Reshaping a minibinder against holocytochrome c-type synthase

A phenylalanine stood out at this site on holocytochrome c-type synthase from Piroplasmida. Its backbone paired with a strand of the starting minibinder, while a helix of that same 66-residue binder gathered around it. Every structure and outcome here came from structure prediction, and binding was never measured.

The target sequence: MTCPADSGSSCSPPTGKSVNSPPEHILSQLNDRRTKSSIPSRESLWLYPSQRQFYKSTLNKGYDVDANLIPAMVDIHNVINERAWEQVMEYESLHAKECENPLLIRFVGKKDQYTIRSMINYIRGYKLPYDRHDWTVDRCGKSIRYIIDFYEGESKEKDKFGVYIDARPELTFSGICDRLRLFFNKSISR

The starting binder: MRRVNAFYIEQGGYSPEFLRAVLRSLSSFWRFDPDDPDDDDDNWLGDYPEELLRAAQREARRRRRR

Predicted starting complex, target first:
């Protein structure tokens, strides 16, 4: 009996690739409830992946992650996205009379595409961001693109890890005005 | 100024190296949209398997010593 030529080197996919159903005993360690975000979609609220969905996705993408770490990874993922949305909503609140319920309708990662602002921050002595997202918000029919740079913050307190998220509207005339309005509003509040 | 806008995540006994690897792997890849039939579970995780895997393995060994 022979496998195809593949069996001479390997009959199975390499590294961490899961079948459609990971072992049930591992899955029983993980919660299958999806957490509802604060982020509105077109019909409801975006749902974050459950721990089981997250784990299955890590396996499918070649991560062989210990299931005991999955809850922490999900929690961090959810916190980061909630904070990014909070910053977007600070800008959208400037337009509350025009639109009370802006929606997140599209998002994309742009990891290696640095912005002008992140390059200026680098020249000023800060680290480059470790990631960038573009989120598109529907402001009651008007499409607004937000640029989000993610920075590692300093971990000065024991048991605390710092994160800095810099979300702002795309550089358009309206976006520049919103950035200035928010900047002065925050300066006054301090 | 950036320090005023920073926020903090509880480390929960996890090492900074693990948390950093998680940030780099997760926040760059987003979340899926249950209302979009083209958006499935496989699109939320990025392509940093080796770095994240190694950090997760070290963290798992570190925590098991307790």
């Amino acid at each position: 009996m022979t496998c195809p030529a593949d069996s001479g080197s390997s009959c199975s996919p390499p590294t961490g690739k899961s079948v459609n159903s990971p072992p049930e005993h591992i899955l029983s360690q993980l919660n299958d409830r999806r957490t509802k975000s604060s982020i509105p979609s077109r019909e409801s609220l975006w749902l974050y992946p459950s721990q089981r969905q997250f784990y299955k996705s890590t396996l499918n993408k070649g991560y062989d992650v210990d299931a005991n770490l999955i809850p922490a990874m999900v929690d961090i993922h959810n916190v980061i996205n909630e904070r990014a949305w909070e910053q977007v909503m600070e800008y959208e609140s400037l337009h509350a009379k025009e639109c009370e319920n802006p929606l997140l309708i599209r998002f994309v990662g742009k990891k290696d595409q640095y912005t002008i602002r992140s390059m200026i921050n680098y020249i000023r002595g800060y680290k480059l961001p470790y990631d960038r997202h573009d989120w598109t918000v529907d402001r009651c029919g008007k499409s607004i693109r937000y640029i989000i740079d993610f920075y590692e913050g300093e971990s000065k307190e024991k048991d605390k890890f710092g994160v800095y998220i810099d979300a702002r509207p795309e550089l358009t005339f309206s976006g520049i005005c919103d950035r200035l309005r928010l900047f002065f509003n925050k300066s006054i509040s301090r | 100024m950036r320090r005023v806008n920073a926020f903090y995540i509880e480390q929960g006994g996890y090492s900074p190296e693990f948390l950093r690897a998680v940030l780099r792997s997760l926040s760059s890849f987003w979340r899926f949209d249950p209302d979009d039939p083209d958006d499935d579970d496989d699109n939320w995780l990025g392509d940093y398997p080796e770095e994240l895997l190694r950090a997760a393995q070290r963290e798992a060994r570190r925590r098991r010593r307790r």

That phenylalanine was the target's F161. The binder's strand, residues 7 to 9, ran alongside it, and the first helix covered the target's M73, I76 and I80. A long, acidic loop then passed the target's W46 and F54 before a second helix settled near its D66 and L69.

The first round tried D41T in the long loop, and predicted affinity was essentially unchanged. The aspartate had only grazed the target's Q53, and threonine found no lasting partner. The starting design remained the running best.

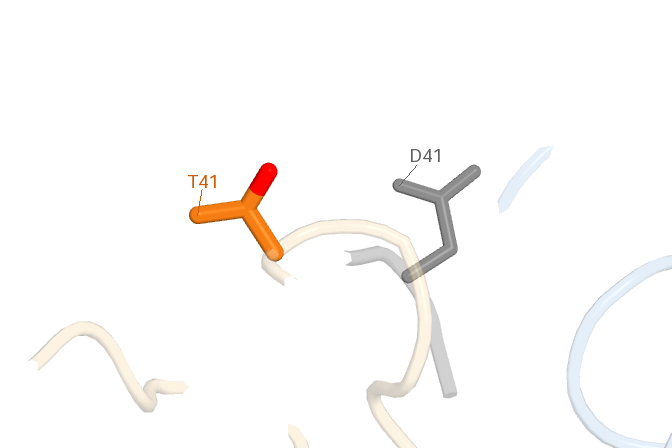
D41T, with the old side chain gray and the new one orange; target residues, blue in close-ups, are too distant to appear here. The close-ups each come from a single predicted structure, whose polar contacts are dashed; a bond that most other predictions lack is treated as absent in the text.

In round two, D35N also left predicted affinity level. This loop aspartate had no stable contact to lose, although the asparagine variant could not be placed reliably.

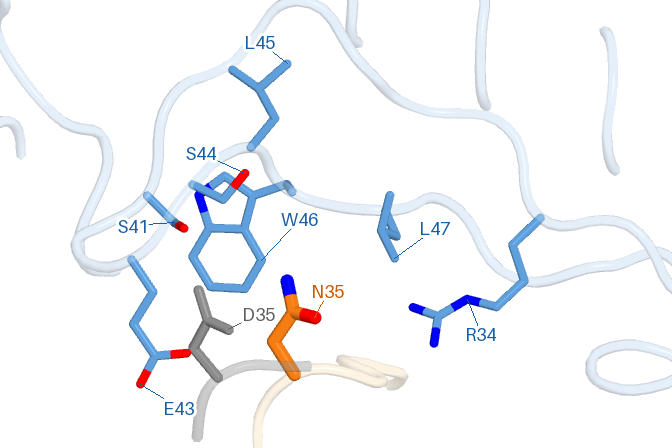
D35N, with the target's R34, E43, L45 and W46.

Round three combined F18L, L26I, F32E and R64M, and predicted affinity decreased. The binder's F18 had rested on the target's L69 and M73, and L26 on its H77. F32 had brushed a patch including the target's W46 and F107, while R64 formed a salt bridge with its D66. Lost packing or lost charge pairing could have been responsible, but the variant's position was uncertain and no substitution could be singled out.

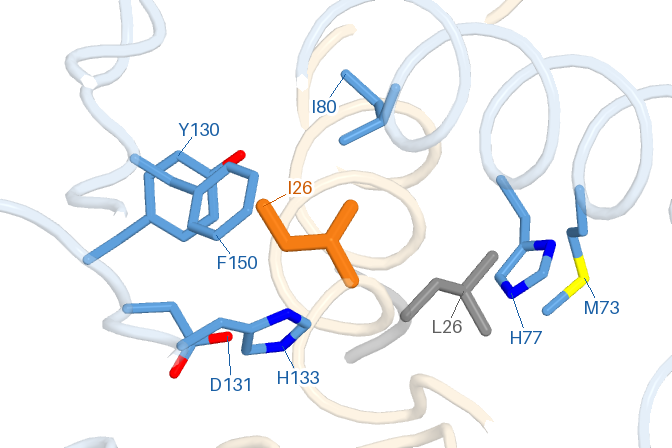
L26I overlaid on the earlier pose, near the target's H77, I80 and H133.

E10Q, in round four, made no real difference to predicted affinity. Just past the strand, E10 had formed a salt bridge with the target's K160. Glutamine's placement was unresolved, but since it is neutral, the result suggested that the charge pair contributed little.

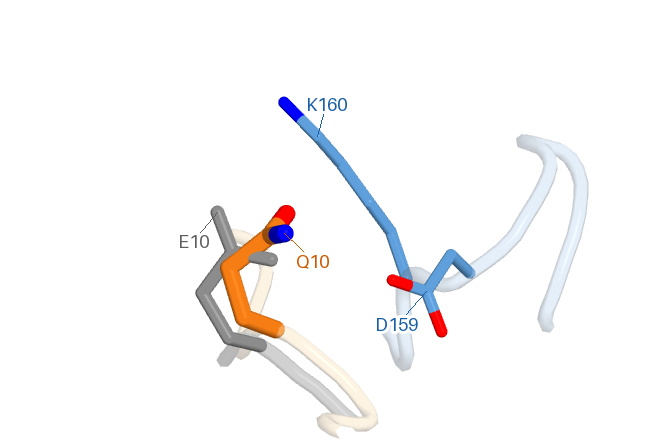
E10Q beside the target's D159 and K160.

Round five put F7K in the strand and gave a predicted loss. The phenylalanine had lain against the target's V79, I80, R83, V163 and I165, with a backbone hydrogen bond to V163. No dependable arrangement emerged for lysine, whose charge probably suited this largely hydrophobic pocket poorly.

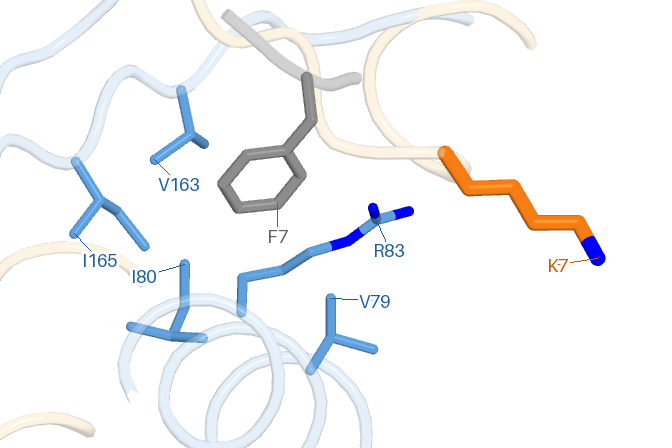
F7K overlaid on the earlier pose, among the target's V79, I80, R83, V163 and I165.

Round six tried F7V, and predicted affinity held steady. Valine's contacts were uncertain, but it is nonpolar and well suited to strands. Taken with lysine, it suggested that the pocket needed hydrophobic character more than an aromatic ring. F7 stayed.

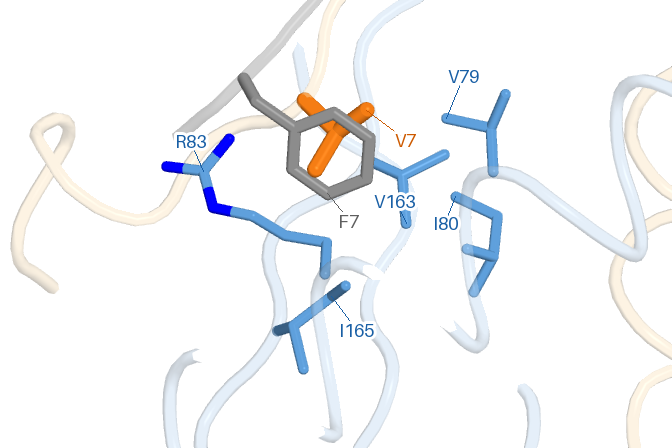
F7V among the target's V79, I80, R83, V163 and I165.

With P49T, at the start of the binder's second helix, round seven left predicted affinity about the same. Neither residue engaged the target consistently. Elsewhere, the binder's F29 met the target's Y48 and N81, and W30 met its L104, without evident benefit.

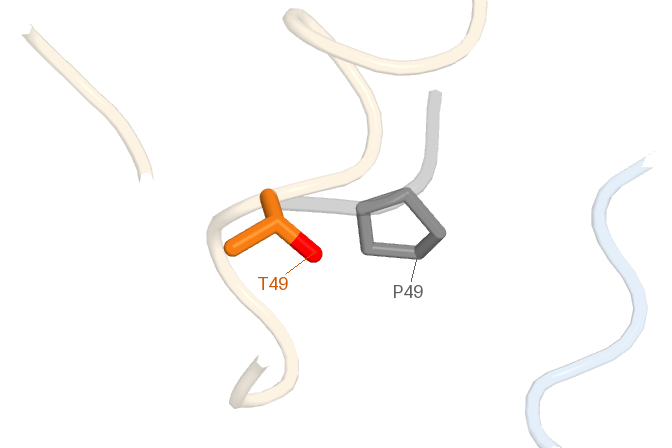
P49T, with no target residue near enough to draw.

Round eight's R24K, in the first helix, was neutral for predicted affinity. Arginine and lysine, both long and positive, each lay against the target's Y130. The binder's L53 picked up the target's V65, while D35 came close to the like charge of the target's E43.

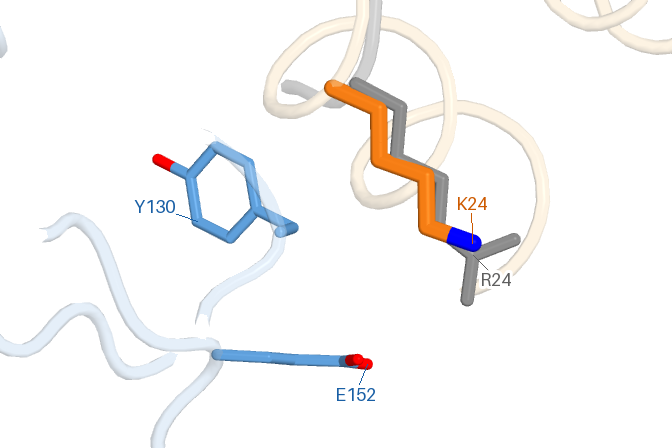
R24K with the target's Y130 and E152.

L45G followed in round nine, with no appreciable predicted change. This binder loop leucine had only skimmed the target's S57 and K61, so there was probably little packing to lose. How the glycine variant sat remained unclear.

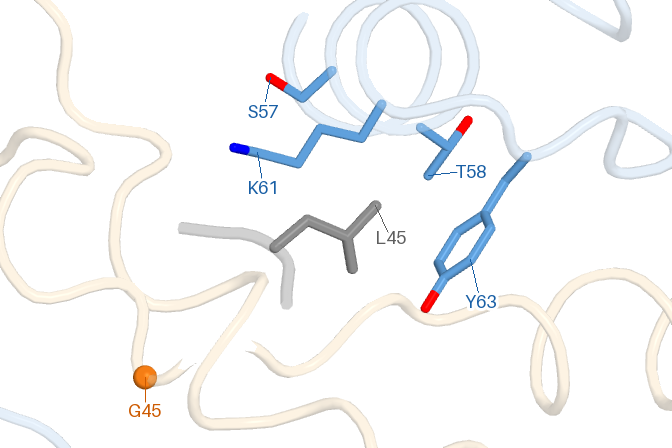
L45G overlaid on the earlier pose, near the target's S57, T58, K61 and Y63.

Round ten brought F18Y, D33K, P49K and E59Y together, for a predicted loss. The binder's F18 had contacted the target's L69 and M73, D33 its W46, and E59 its L69, while the proline had no regular partner. Both losing combinations so far had altered F18, but neither isolated it, and this variant too lacked a trustworthy placement.

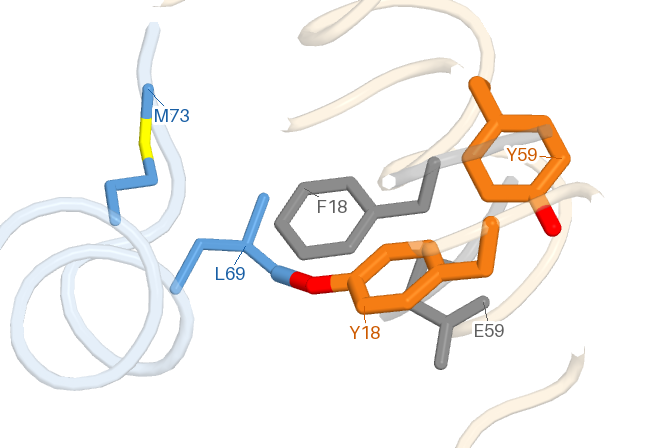
F18Y and E59Y with the target's L69 and M73.

In round eleven, E10D left predicted affinity where it was. The shorter aspartate gave up the salt bridge and only brushed the target's D159 and K160, while the binder's L53 gained the target's V65. As with glutamine, the bridge appeared dispensable.

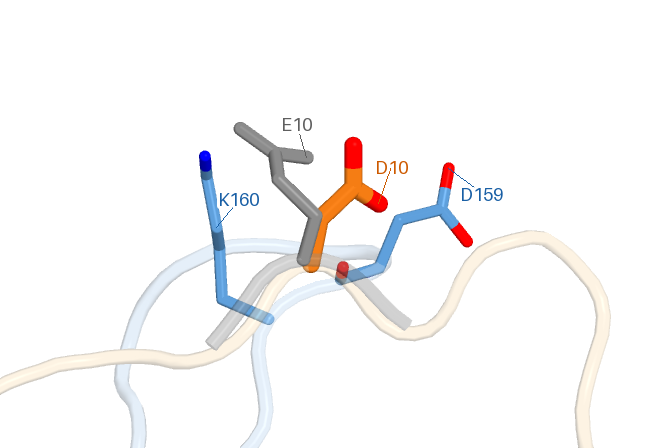
E10D beside the target's D159 and K160.

Round twelve made W44I in the long loop, and predicted affinity scarcely moved. Tryptophan had leaned on the target's F54, whereas isoleucine just reached its S57. The large ring was apparently not essential.

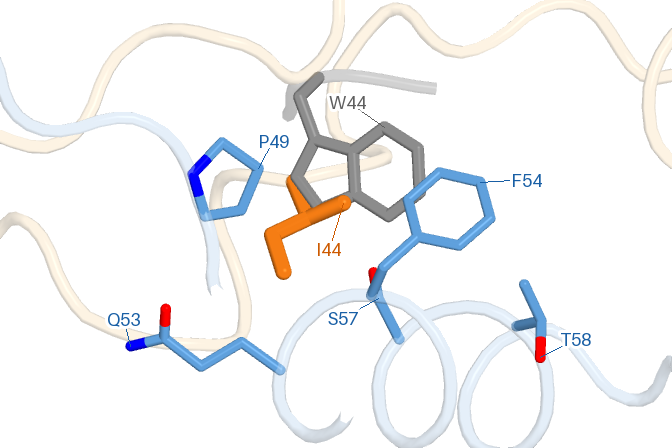
W44I with the target's P49, Q53, F54, S57 and T58.

Round thirteen made Y48R in the binder's loop, and predicted affinity increased. Neither side chain held a steady target contact, so local interactions did not explain the gain, though the binder's W30 now reached the target's I39. This variant became the running best.

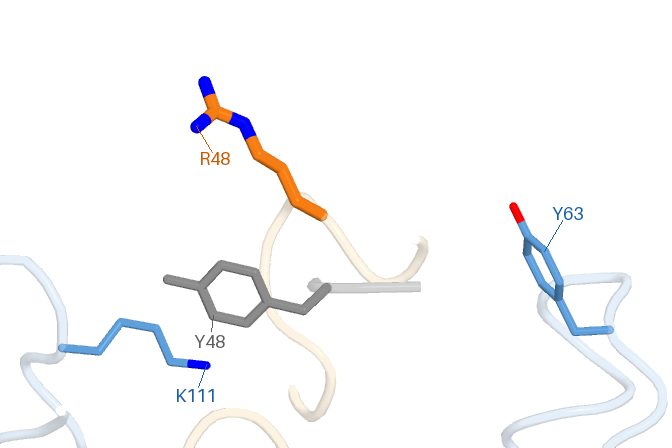
Y48R with the target's Y63 and K111.

On that background, round fourteen tried W44E, and predicted affinity decreased. W44 had been resting on the target's F54 and S57, and the glutamate variant could not be positioned with confidence. Since isoleucine had been tolerated earlier, the likelier problem was an added charge, near an aromatic surface and within an already acidic loop.

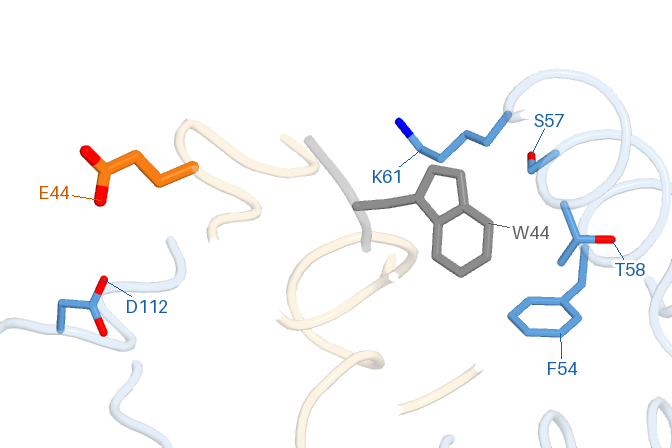
W44E overlaid on the earlier pose, near the target's F54, S57, T58 and K61.

R3F, A6L, P34D and A56S, in round fifteen, produced a predicted loss. R3 had lain on the target's Y164, A6 had lightly touched its V163 and Y164, and A56, in the second helix, had sat against its V65. P34 had no steady partner. Crowding near the strand, a looser loop or a more polar helix face were all plausible causes, and the uncertain structure could not separate them.

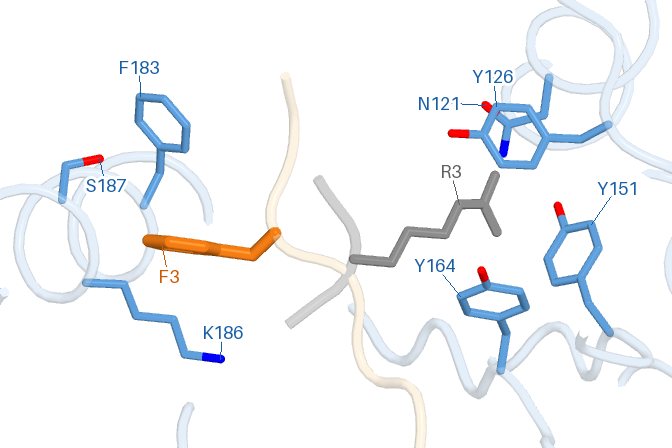
R3F with the target's Y151, Y164, F183 and K186.

Round sixteen made L23A in the first helix, and the predicted gain was large. Leucine had touched the target's I80, Y130 and F161. Alanine kept Y130 and F161, and the binder shifted. F7 gained packing against the target's V79, Y8 hydrogen-bonded to the backbone of its E154, and the backbone of V22 bonded to its H77. In exchange, I9 lost the target's V163, S27 its H133, and A60 its D66. The smaller side chain may have let the helix settle more comfortably. L23A joined Y48R in the running best.

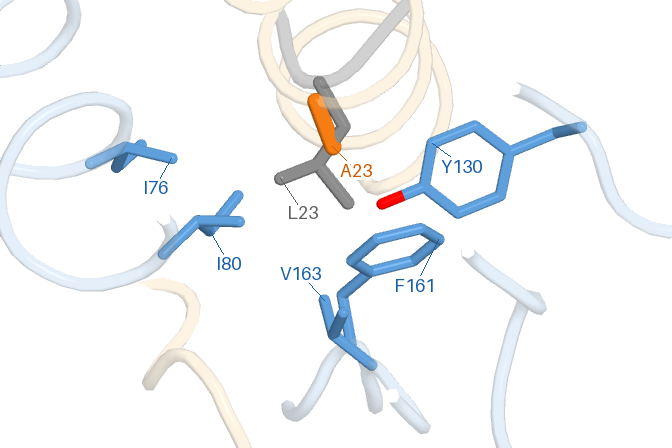
L23A among the target's I76, I80, Y130, F161 and V163.

Round seventeen combined the loop substitutions E10D, R31L, D41P and G46I, and predicted affinity increased. R31 had only grazed the target's R34, W46 and L47, whereas leucine nestled against its I39, W46, Y48 and F107. G46 had lacked a partner, whereas isoleucine lay on the target's F54, S57 and T58. D10 formed a salt bridge with the target's K160, which E10 had by then been only brushing. Proline gave up the hydrogen bonds that D41 had come to make with the target's S57 and N60, and just touched its Q53.

The binder shifted again. I9 regained the target's V163, P16 met its D159, and R24 paired with its E152, while Y8, Q11 and the backbone of S25 lost contacts with the target's E154, D159 and H77, respectively. The new hydrophobic packing was an appealing explanation, especially as E10D alone had been neutral earlier, but the credit belonged to the set. All four were carried forward.

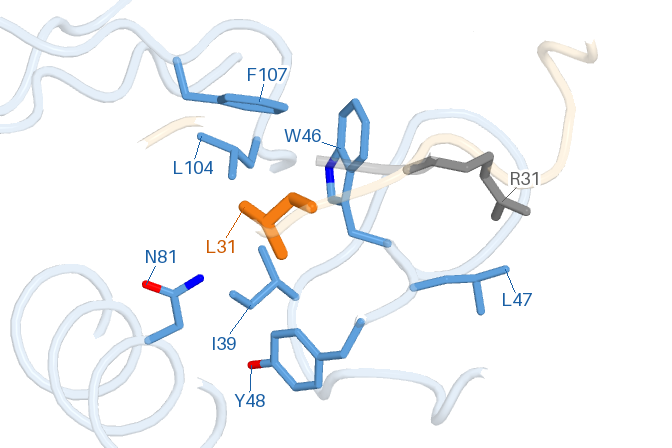
R31L with the target's I39, W46, Y48 and F107, the old binder overlaid on the new pose.

That design was the best overall, with a large predicted gain over the start and a confidently modelled interface. It carried E10D, L23A, R31L, D41P, G46I and Y48R.

Its sequence: MRRVNAFYIDQGGYSPEFLRAVARSLSSFWLFDPDDPDDDPDNWLIDRPEELLRAAQREARRRRRR

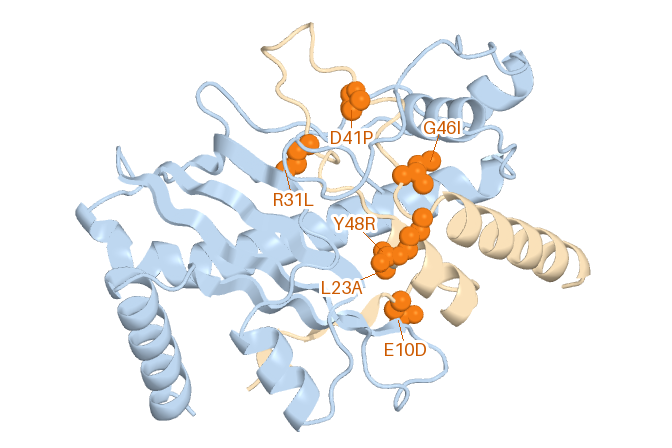
The final complex, with the target pale blue, the binder pale orange and the side chains that differ from the start as orange spheres.

So what did this target want from a binder? The predictions favored a strand and adjoining loop whose backbone paired with the target's F161, V163 and I165, with nonpolar side chains at binder positions 7 and 9. In the first helix, F18, L19 and V22 covered the target's L69, M73, I76 and F161, though none was tested alone. The clearest preference was at binder position 23, where alanine far outdid leucine.

In the long loop, the favored design laid W30, L31 and F32 around the target's Y48, and the binder's L45 and I46 against the target's F54. The predictions also preferred arginine at binder position 48, for unclear reasons, and cared little about the salt bridge at position 10. They argued against lysine at position 7 and glutamate at position 44, where smaller hydrophobic side chains were tolerated but those charged ones were not.